# Fitting a nanobody to an OmpA family protein

How can a binder cover an oily patch that is mixed in with charged side chains? Burying nonpolar surface generally pays, but burying a charge without a partner is costly. This site on an OmpA family protein from Catalinimonas alkaloidigena poses that problem, with aromatic and aliphatic residues lying among lysines and aspartates.

Target sequence: MGIFQFVLMVSLWFSGGKQGEAKVPTNRSDAMPIVEFQYGTTDLTEAGEQTLGQLGNYLRDSLDPAHFRFVLYSEISEKELKQDQFLDYKRCKVVIDALKKTGVESDLFMMRDSYVNNSIKASGVMYYVMGE

Starting nanobody: QVQLVESGGGLVQAGGSLRLSCAASGFTLPIYNLAWYRQAPGKEREWVAAIDADDYFRRYADSVKGRFTISRDNAKNTVYLQMNSLKPEDTAVYYCNVHDDDDDNNDDNYWGQGTQVTVSA

A model of the two together, with the target as the first chain:
């Protein structure tokens, strides 16, 4: 039996049948989950704030740290890391600290090594769920 | 006030091991990153390893990955750097550093006095 790993996907949602209230999907079905940050900073974009709020709701209600870890890592450019060699870590801490304030237990979290990608325009914190 | 005291340096032959300690005292500042740096004569100070207060994060420079291990003992307020398979190019003064990047942009940056590590061929 292999170790299995769950990936959290941001679900599409809509507000009902009214055209003026329909929400354009904020995430493609094939997109990896990301908490988006403004380039070179520890400031979230509006999209990043929305994703983080959805995560807080999910994590409080669904994951037991005895059996699961919420794993975070940054996808970040080399230029950003030259300006601050710990920006990737600081972004993960912003996410973790925000989630802890919503009541998520601190021992749920785990970081892994960052992924450096010089082609990205939207850098941020990637995440997934890992089973014990 | 925050004080950082390194210890455990010395002279060792190539292939040997040393364990460095960084004992922190003072209570007035949060510690987000505790890091080891090193500086060889005539070279720029370079980062070696880092660990955060909650142990979510350990990171190593490529030159030491697989040979050095950072750890912490929160009861003793001490961070360790276990250095194995030492090479002559690891010869340097090793410093511990506390860097606090809190949200108010007030960056506090504290250094210890350093401990000499000398690795002979």
């Amino acid at each position: 039996m292999g170790i299995f790993q769950f990936v959290l996907m941001v679900s599409l949602w809509f507000s009902g049948g009214k055209q003026g209230e329909a929400k354009v999907p904020t995430n493609r079905s094939d997109a990896m989950p990301i908490v988006e940050f403004q380039y070179g900073t520890t400031d979230l974009t509006e999209a990043g704030e929305q994703t983080l709020g959805q995560l807080g709701n999910y994590l409080r209600d669904s994951l037991d740290p005895a059996h699961f870890r919420f794993v975070l890592y940054s996808e970040i450019s080399e230029k950003e890391l030259k300006q601050d060699q710990f920006l990737d870590y600081k972004r993960c801490k912003v996410v973790i600290d925000a989630l802890k304030k919503t009541g998520v237990e601190s021992d749920l979290f785990m970081m892994r090594d960052s992924y450096v990608n010089n082609s990205i325009k939207a850098s941020g914190v990637m995440y997934y769920v890992m089973g014990e | 006030q925050v004080q950082l005291v390194e210890s455990g340096g010395g002279l060792v032959q190539a292939g040997g091991s040393l364990r460095l300690s960084c004992a922190a005292s003072g209570f007035t500042l949060p510690i987000y990153n505790l890091a080891w740096y090193r500086q060889a004569p005539g070279k720029e100070r370079e980062w070696v390893a880092a660990i955060d207060a909650d142990d979510y994060f350990r990171r190593y420079a490529d030159s030491v990955k697989g040979r050095f291990t950072i750890s912490r003992d929160n009861a003793k307020n001490t961070v360790y750097l276990q250095m194995n398979s030492l090479k002559p190019e690891d010869t340097a003064v090793y410093y511990c550093n506390v860097h606090d990047d809190d949200d108010d942009n007030n960056d506090d940056n504290y250094w210890g006095q350093g401990t000499q590590v000398t690795v002979s061929a």

All structures and changes in binding described here are computed predictions, not experimental observations. Residues are numbered sequentially along each chain, without an antibody numbering scheme. Every mutation is in the binder, and each variant is compared with the parent, the best design up to that point.

## Tyr56→His + Phe57→Arg + Asp101→Arg

In CDR2, Tyr56 lies against target Ile96, Phe109 and Met111 and hydrogen-bonds to the backbone of Ser106, while Phe57 rests on target Tyr89 and Met111. Asp101, in CDR3, has no steady partner. What do histidine and two arginines do here?

Result: Predicted affinity decreases, and no reliable pose emerges. Polar side chains probably suit the oily patch less well than the original rings, though the three effects cannot be separated.

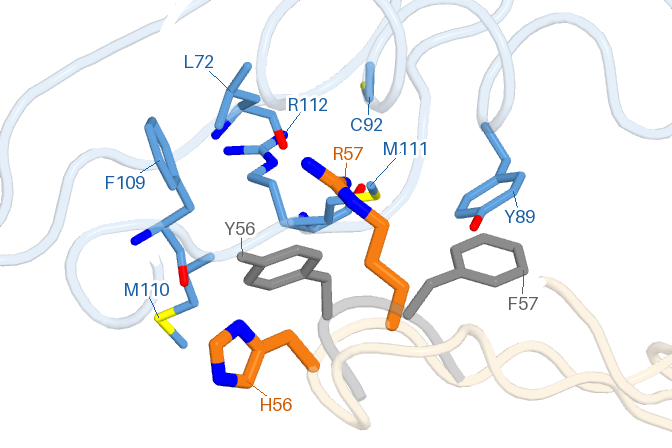
Tyr56→His + Phe57→Arg laid onto the parent's pose near target Tyr89, Phe109 and Met111, with old side chains gray, new ones orange and target residues blue. Only one of the repeated predictions is pictured each time, with dashes for its possible hydrogen bonds; the text counts only contacts that most of the models share.

## Asp107→Ala

Asp107, in CDR3, makes no lasting contact with the target. Does removing its charge matter?

Result: The mutation is predicted to be tolerated, without benefit, so the parent stays. Alanine also finds no partner, which may explain the indifference. Elsewhere, framework Trp47 gains contact with target Gln85, and Phe57 loses target Met111.

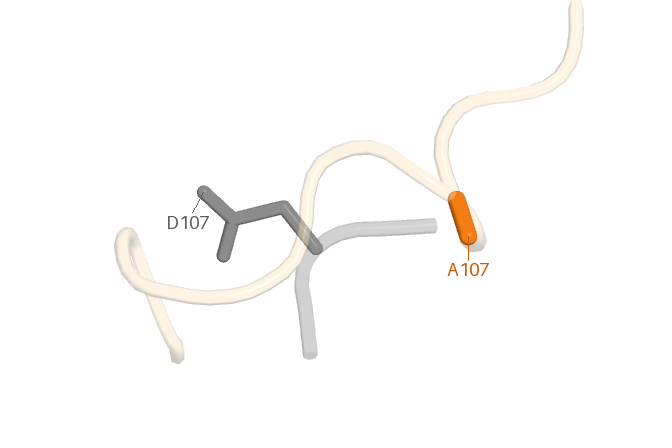
Asp107→Ala, with the parent laid onto the new pose and no target residue near enough to draw.

## Asn33→Arg + Asp54→Glu

Asn33, in CDR1, grazes target Tyr89, and CDR2's Asp54 forms salt bridges with target Lys93 and Lys100. How do longer side chains fare at both positions?

Result: The calculation disfavors the pair and cannot place the binder confidently. Arginine may be repelled by nearby lysines, or glutamate may overshoot the aspartate's salt bridges.

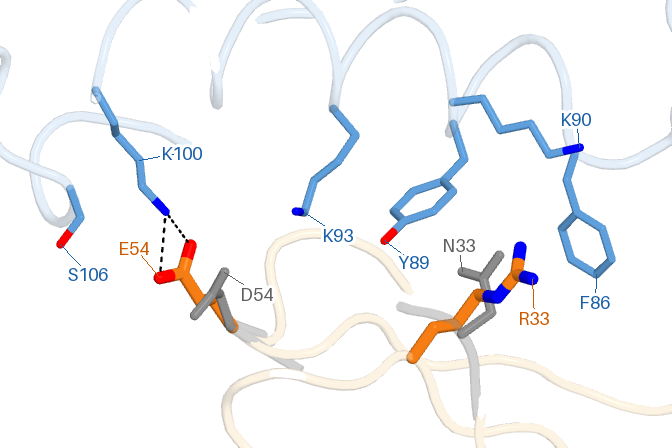
Asn33→Arg + Asp54→Glu near target Phe86, Tyr89, Lys93 and Lys100.

## Asp54→Ala + Phe57→Pro + Arg59→Ile

Asp54 pairs with the target lysines, Phe57 covers target Tyr89 and Met111, and Arg59 forms a salt bridge with target Asp88. What follows when all three become aliphatic?

Result: The change is predicted to be damaging, and the binder's position becomes uncertain. Neither alanine nor isoleucine can form a salt bridge, and proline may distort CDR2, so several causes are plausible.

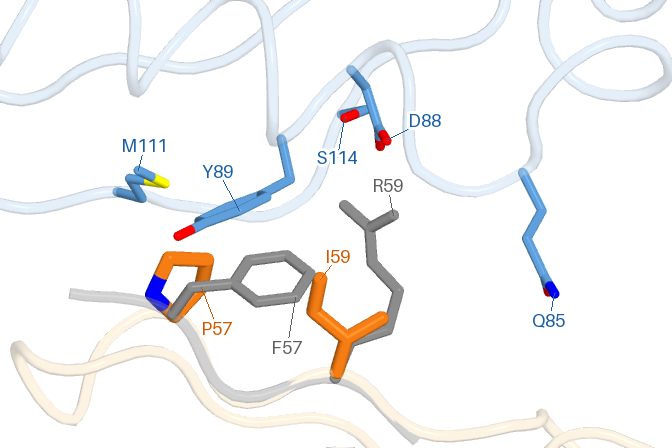
Phe57→Pro + Arg59→Ile laid onto the parent's pose near target Asp88, Tyr89 and Met111.

## Asn33→Leu

Asn33 only brushes target Tyr89. What does a nonpolar side chain of similar size do in its place?

Result: Predicted affinity increases greatly, and this variant becomes the parent. Leu33 nestles against target Phe86 and Tyr89, probably covering their rings without the cost of burying an amide. Binder Asp52 also gains a hydrogen bond to Tyr89 and a salt bridge with target Lys93, while Trp47 reaches target Gln85.

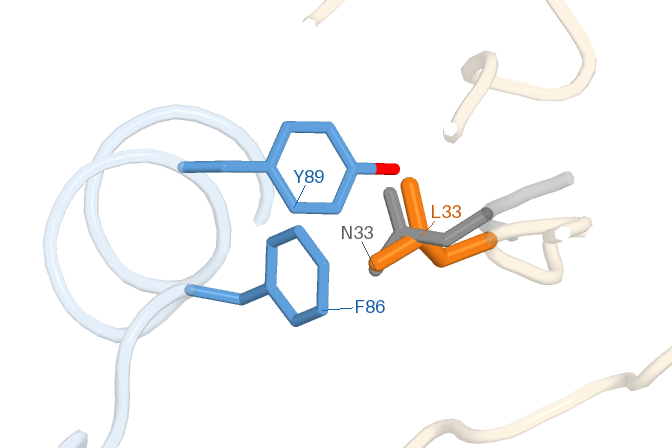
Asn33→Leu beside target Phe86 and Tyr89.

## Asp101→Thr

In the current parent, Asp101 lightly touches target Lys90. How does neutral threonine compare?

Result: Predicted affinity is essentially unchanged, and the mutation is not kept. Threonine makes the same glancing contact, suggesting that the charge contributes little here. Phe57 loses contact with target Met111.

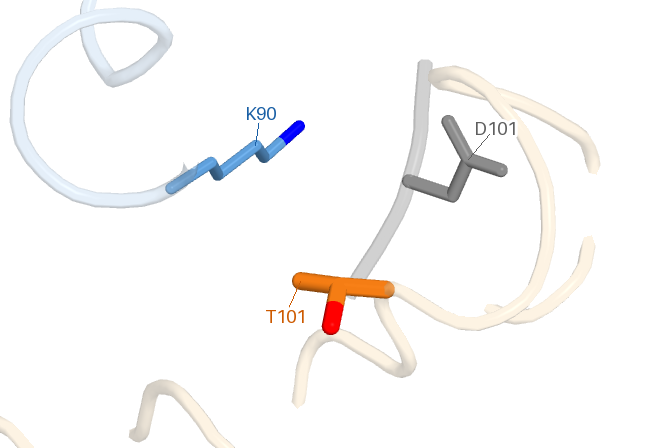
Asp101→Thr beside target Lys90.

## Asp52→His

Asp52, in CDR2, lies against target Tyr89, hydrogen-bonds to it and pairs with target Lys93. What is the effect of histidine?

Result: This mutation is strongly disfavored by the calculation, which finds no convincing pose. A bulkier, mostly neutral ring would give up the salt bridge and probably crowd Tyr89.

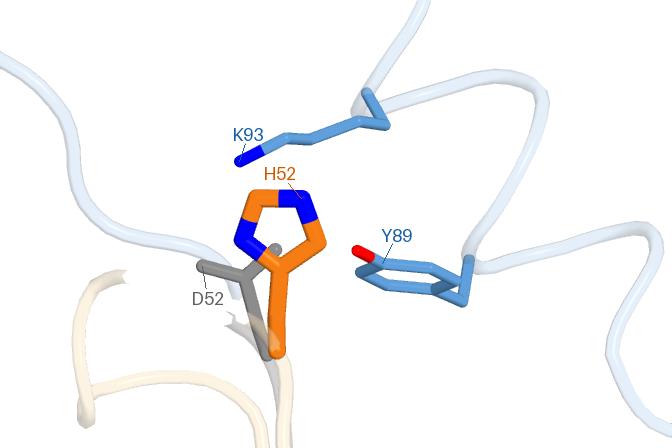
Asp52→His laid onto the parent's pose beside target Tyr89 and Lys93.

## Asp52→Glu + Tyr56→Ser + Asp102→Ser

Asp52 engages target Tyr89 and Lys93, Tyr56 covers target Ile96, Phe109 and Met111, and CDR3's Asp102 has no steady contact. What happens with a longer acid and two serines?

Result: Predicted affinity decreases sharply, with no dependable pose. Serine is probably too small to cover the patch beneath Tyr56. Glutamate keeps the charge at position 52 but may misplace it.

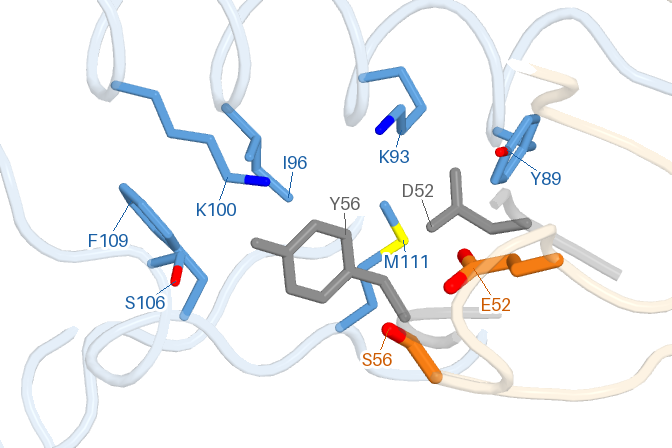
Asp52→Glu + Tyr56→Ser near target Tyr89, Lys93, Ile96, Phe109 and Met111.

## Tyr56→Met + Phe57→His

Tyr56 keeps its oily patch and its hydrogen bond to target Ser106, while Phe57 now spans target Phe86, Tyr89 and Met111. How do methionine and histidine compare?

Result: The pair is predicted to be severely damaging, and the pose is again unresolved. Methionine lacks tyrosine's flat face and hydroxyl, and histidine is smaller and more polar than phenylalanine. Either difference could be responsible.

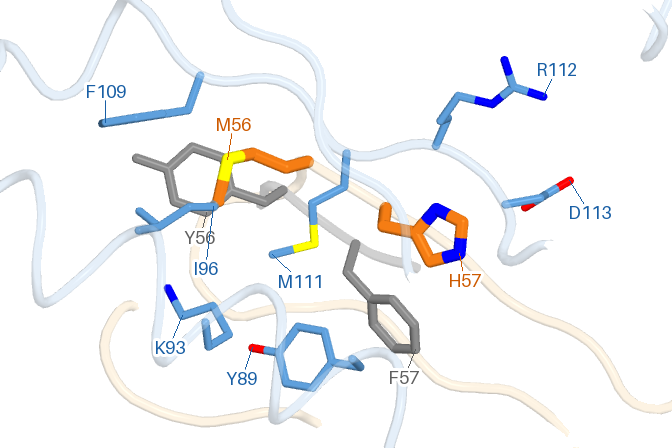
Tyr56→Met + Phe57→His near target Tyr89, Ile96, Phe109 and Met111.

## Asp102→Asn

Asp102 has no regular partner on the target. Does exchanging its acid for an amide make a difference?

Result: The calculation shows no clear preference, and the parent is retained. Asn102 likewise makes no steady contact, so this charge seems dispensable. Binder Tyr56 gains a hydrogen bond to target Ser106 without evident benefit.

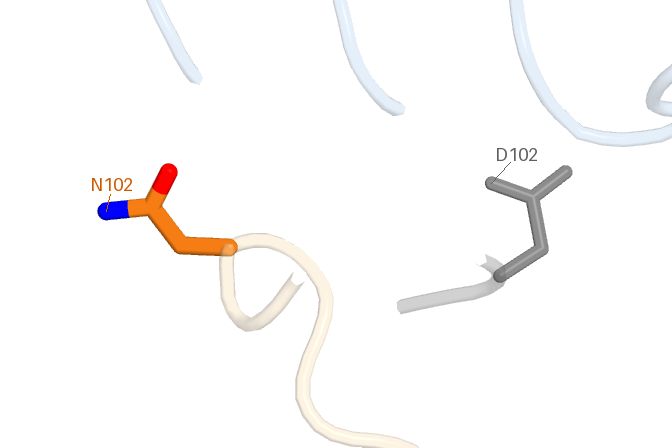
Asp102→Asn, with the parent laid onto the new pose and no target residue within drawing range.

## Leu33→Ile + Asp54→Ser

Leu33 sits on target Phe86 and Tyr89, and Asp54 bridges target Lys93 and Lys100. What do an isomer and a small neutral residue change?

Result: A large decrease in affinity is predicted. Ile33 still touches both rings, but Ser54 only skims Lys93. Asp52 also loses its salt bridge, and Phe57 loses Phe86. Lost charge pairing is the likeliest cause, although isoleucine's different branching may contribute.

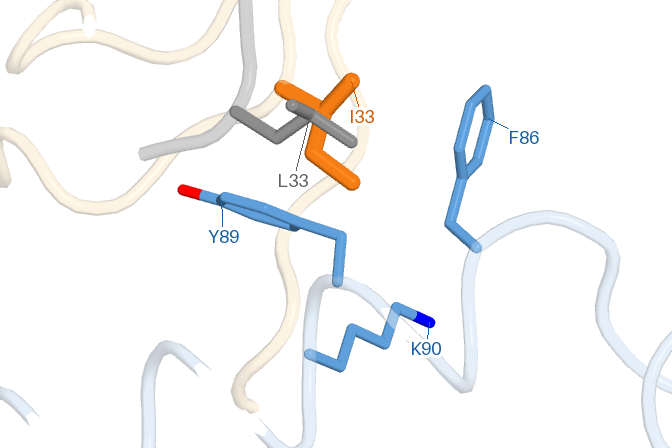
Leu33→Ile beside target Phe86, Tyr89 and Lys90.

## Asp102→Tyr + Asn109→Gln

Neither Asp102 nor Asn109, both in the binder's CDR3, contacts the target steadily. What comes of changing them together?

Result: The pair is predicted to be advantageous and is carried forward. Neither new residue makes a steady contact, so direct interactions do not explain the gain. However, binder Tyr32 now leans on target Tyr89, and Asp107 forms a salt bridge with target Lys90, perhaps because the loops settle differently.

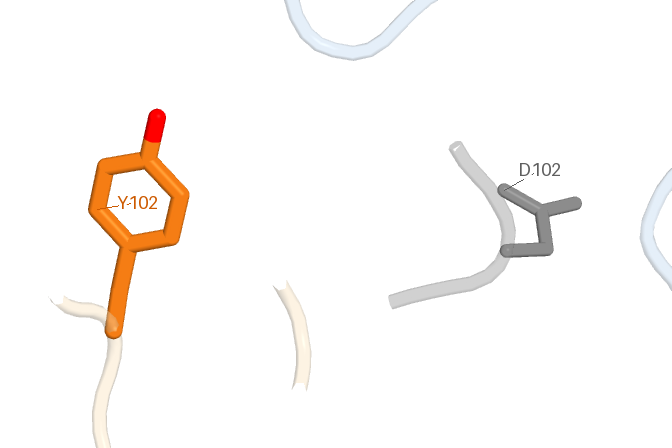
Asp102→Tyr, with the parent laid onto the new pose and no target residue close enough to show.

## Phe57→Trp + Asp101→Thr + Asp104→Gly

In this parent, Phe57 touches target Phe86 and Tyr89, Asp101 lies near the like-charged target Asp97, and Asp104 has no steady contact. What follows from a larger ring and two fewer acids?

Result: The calculation favors this variant, which becomes the parent. Trp57 reaches Met111 as well as Phe86 and Tyr89, Thr101 grazes Asp97, and Gly104 has no regular partner. Broader packing and reduced repulsion could both help. Asp101→Thr alone was neutral earlier, but that parent placed the residue beside Lys90, so credit cannot be assigned.

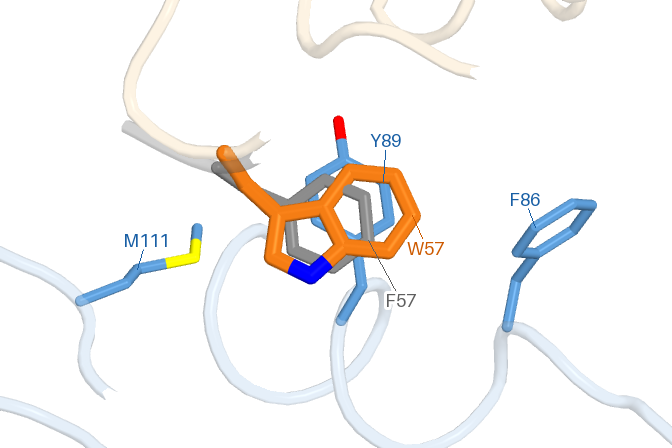
Phe57→Trp beside target Phe86, Tyr89 and Met111.

## Leu33→Gly

Leu33 rests against target Phe86 and Tyr89. What happens without its side chain?

Result: Predicted affinity decreases steeply, and no trustworthy pose remains. Glycine probably leaves a gap beside the two rings and may also loosen the backbone.

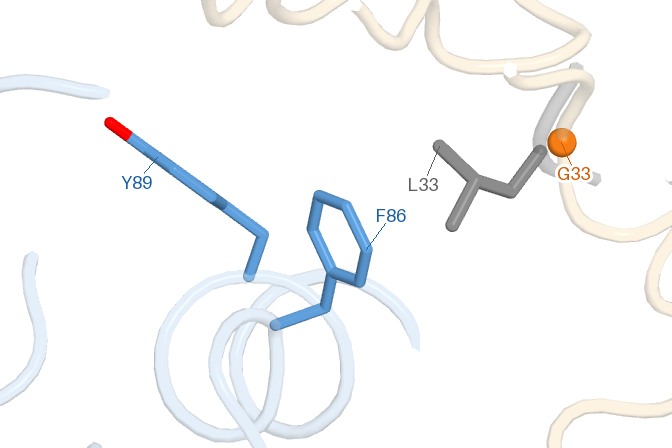
Leu33→Gly beside target Phe86 and Tyr89.

## Trp57→Leu + Asp107→Asn

Trp57 covers target Phe86, Tyr89 and Met111, and Asp107 pairs with target Lys90. How do leucine and asparagine perform?

Result: The variant is disfavored by the calculation and set aside. Leu57 keeps Tyr89 and Met111 but loses Phe86, while Asn107 only brushes Lys90. Either loss may matter. Asp107 could be replaced freely earlier, but it then had no salt bridge.

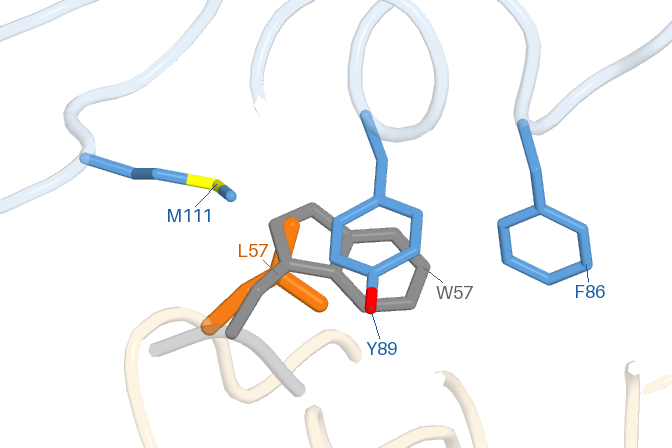
Trp57→Leu beside target Phe86, Tyr89 and Met111.

## The resulting design

The best design overall carries Asn33→Leu + Phe57→Trp + Asp101→Thr + Asp102→Tyr + Asp104→Gly + Asn109→Gln. Its predicted affinity is far above that of the starting nanobody, and its interface is modelled with confidence.

Final sequence: QVQLVESGGGLVQAGGSLRLSCAASGFTLPIYLLAWYRQAPGKEREWVAAIDADDYWRRYADSVKGRFTISRDNAKNTVYLQMNSLKPEDTAVYYCNVHDTYDGNNDDQYWGQGTQVTVSA

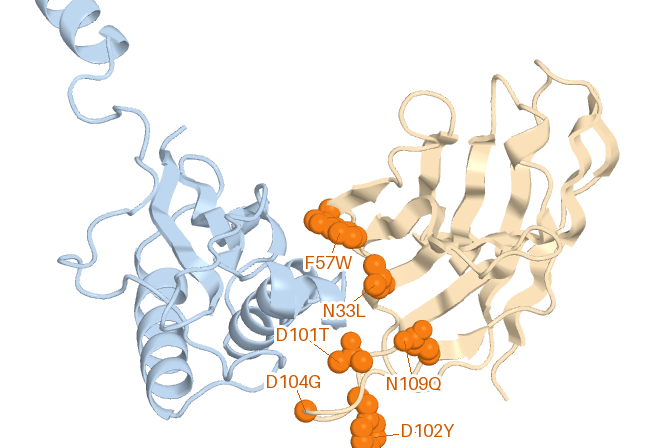
The whole final complex, with the target pale blue, the binder pale orange and side chains that differ from the start as orange spheres.

## What this target wants

The predictions favor nonpolar cover for target Phe86 and Tyr89. The clearest evidence is at binder position 33, where leucine far outperforms asparagine and glycine. Tyr32, Trp47 and Ala50 add to that cover. Large aromatics are favored at positions 56 and 57, with tyrosine over target Ile96, Phe109 and Met111 and tryptophan spanning Phe86, Tyr89 and Met111, though these positions were changed only in combinations.

Around that core, the modelled interface matches charges: binder Asp52 with target Lys93, Asp54 with Lys93 and Lys100, Arg59 with Asp88, and Asp107 with Lys90. CDR3 acids without a salt bridge appear replaceable.

The predictions argue against removing the side chain at position 33, putting smaller or more polar residues at 56 and 57, and neutralizing paired charges. Even glutamate at 52 or 54 appears only in disfavored variants, so the short aspartates are the safer choice.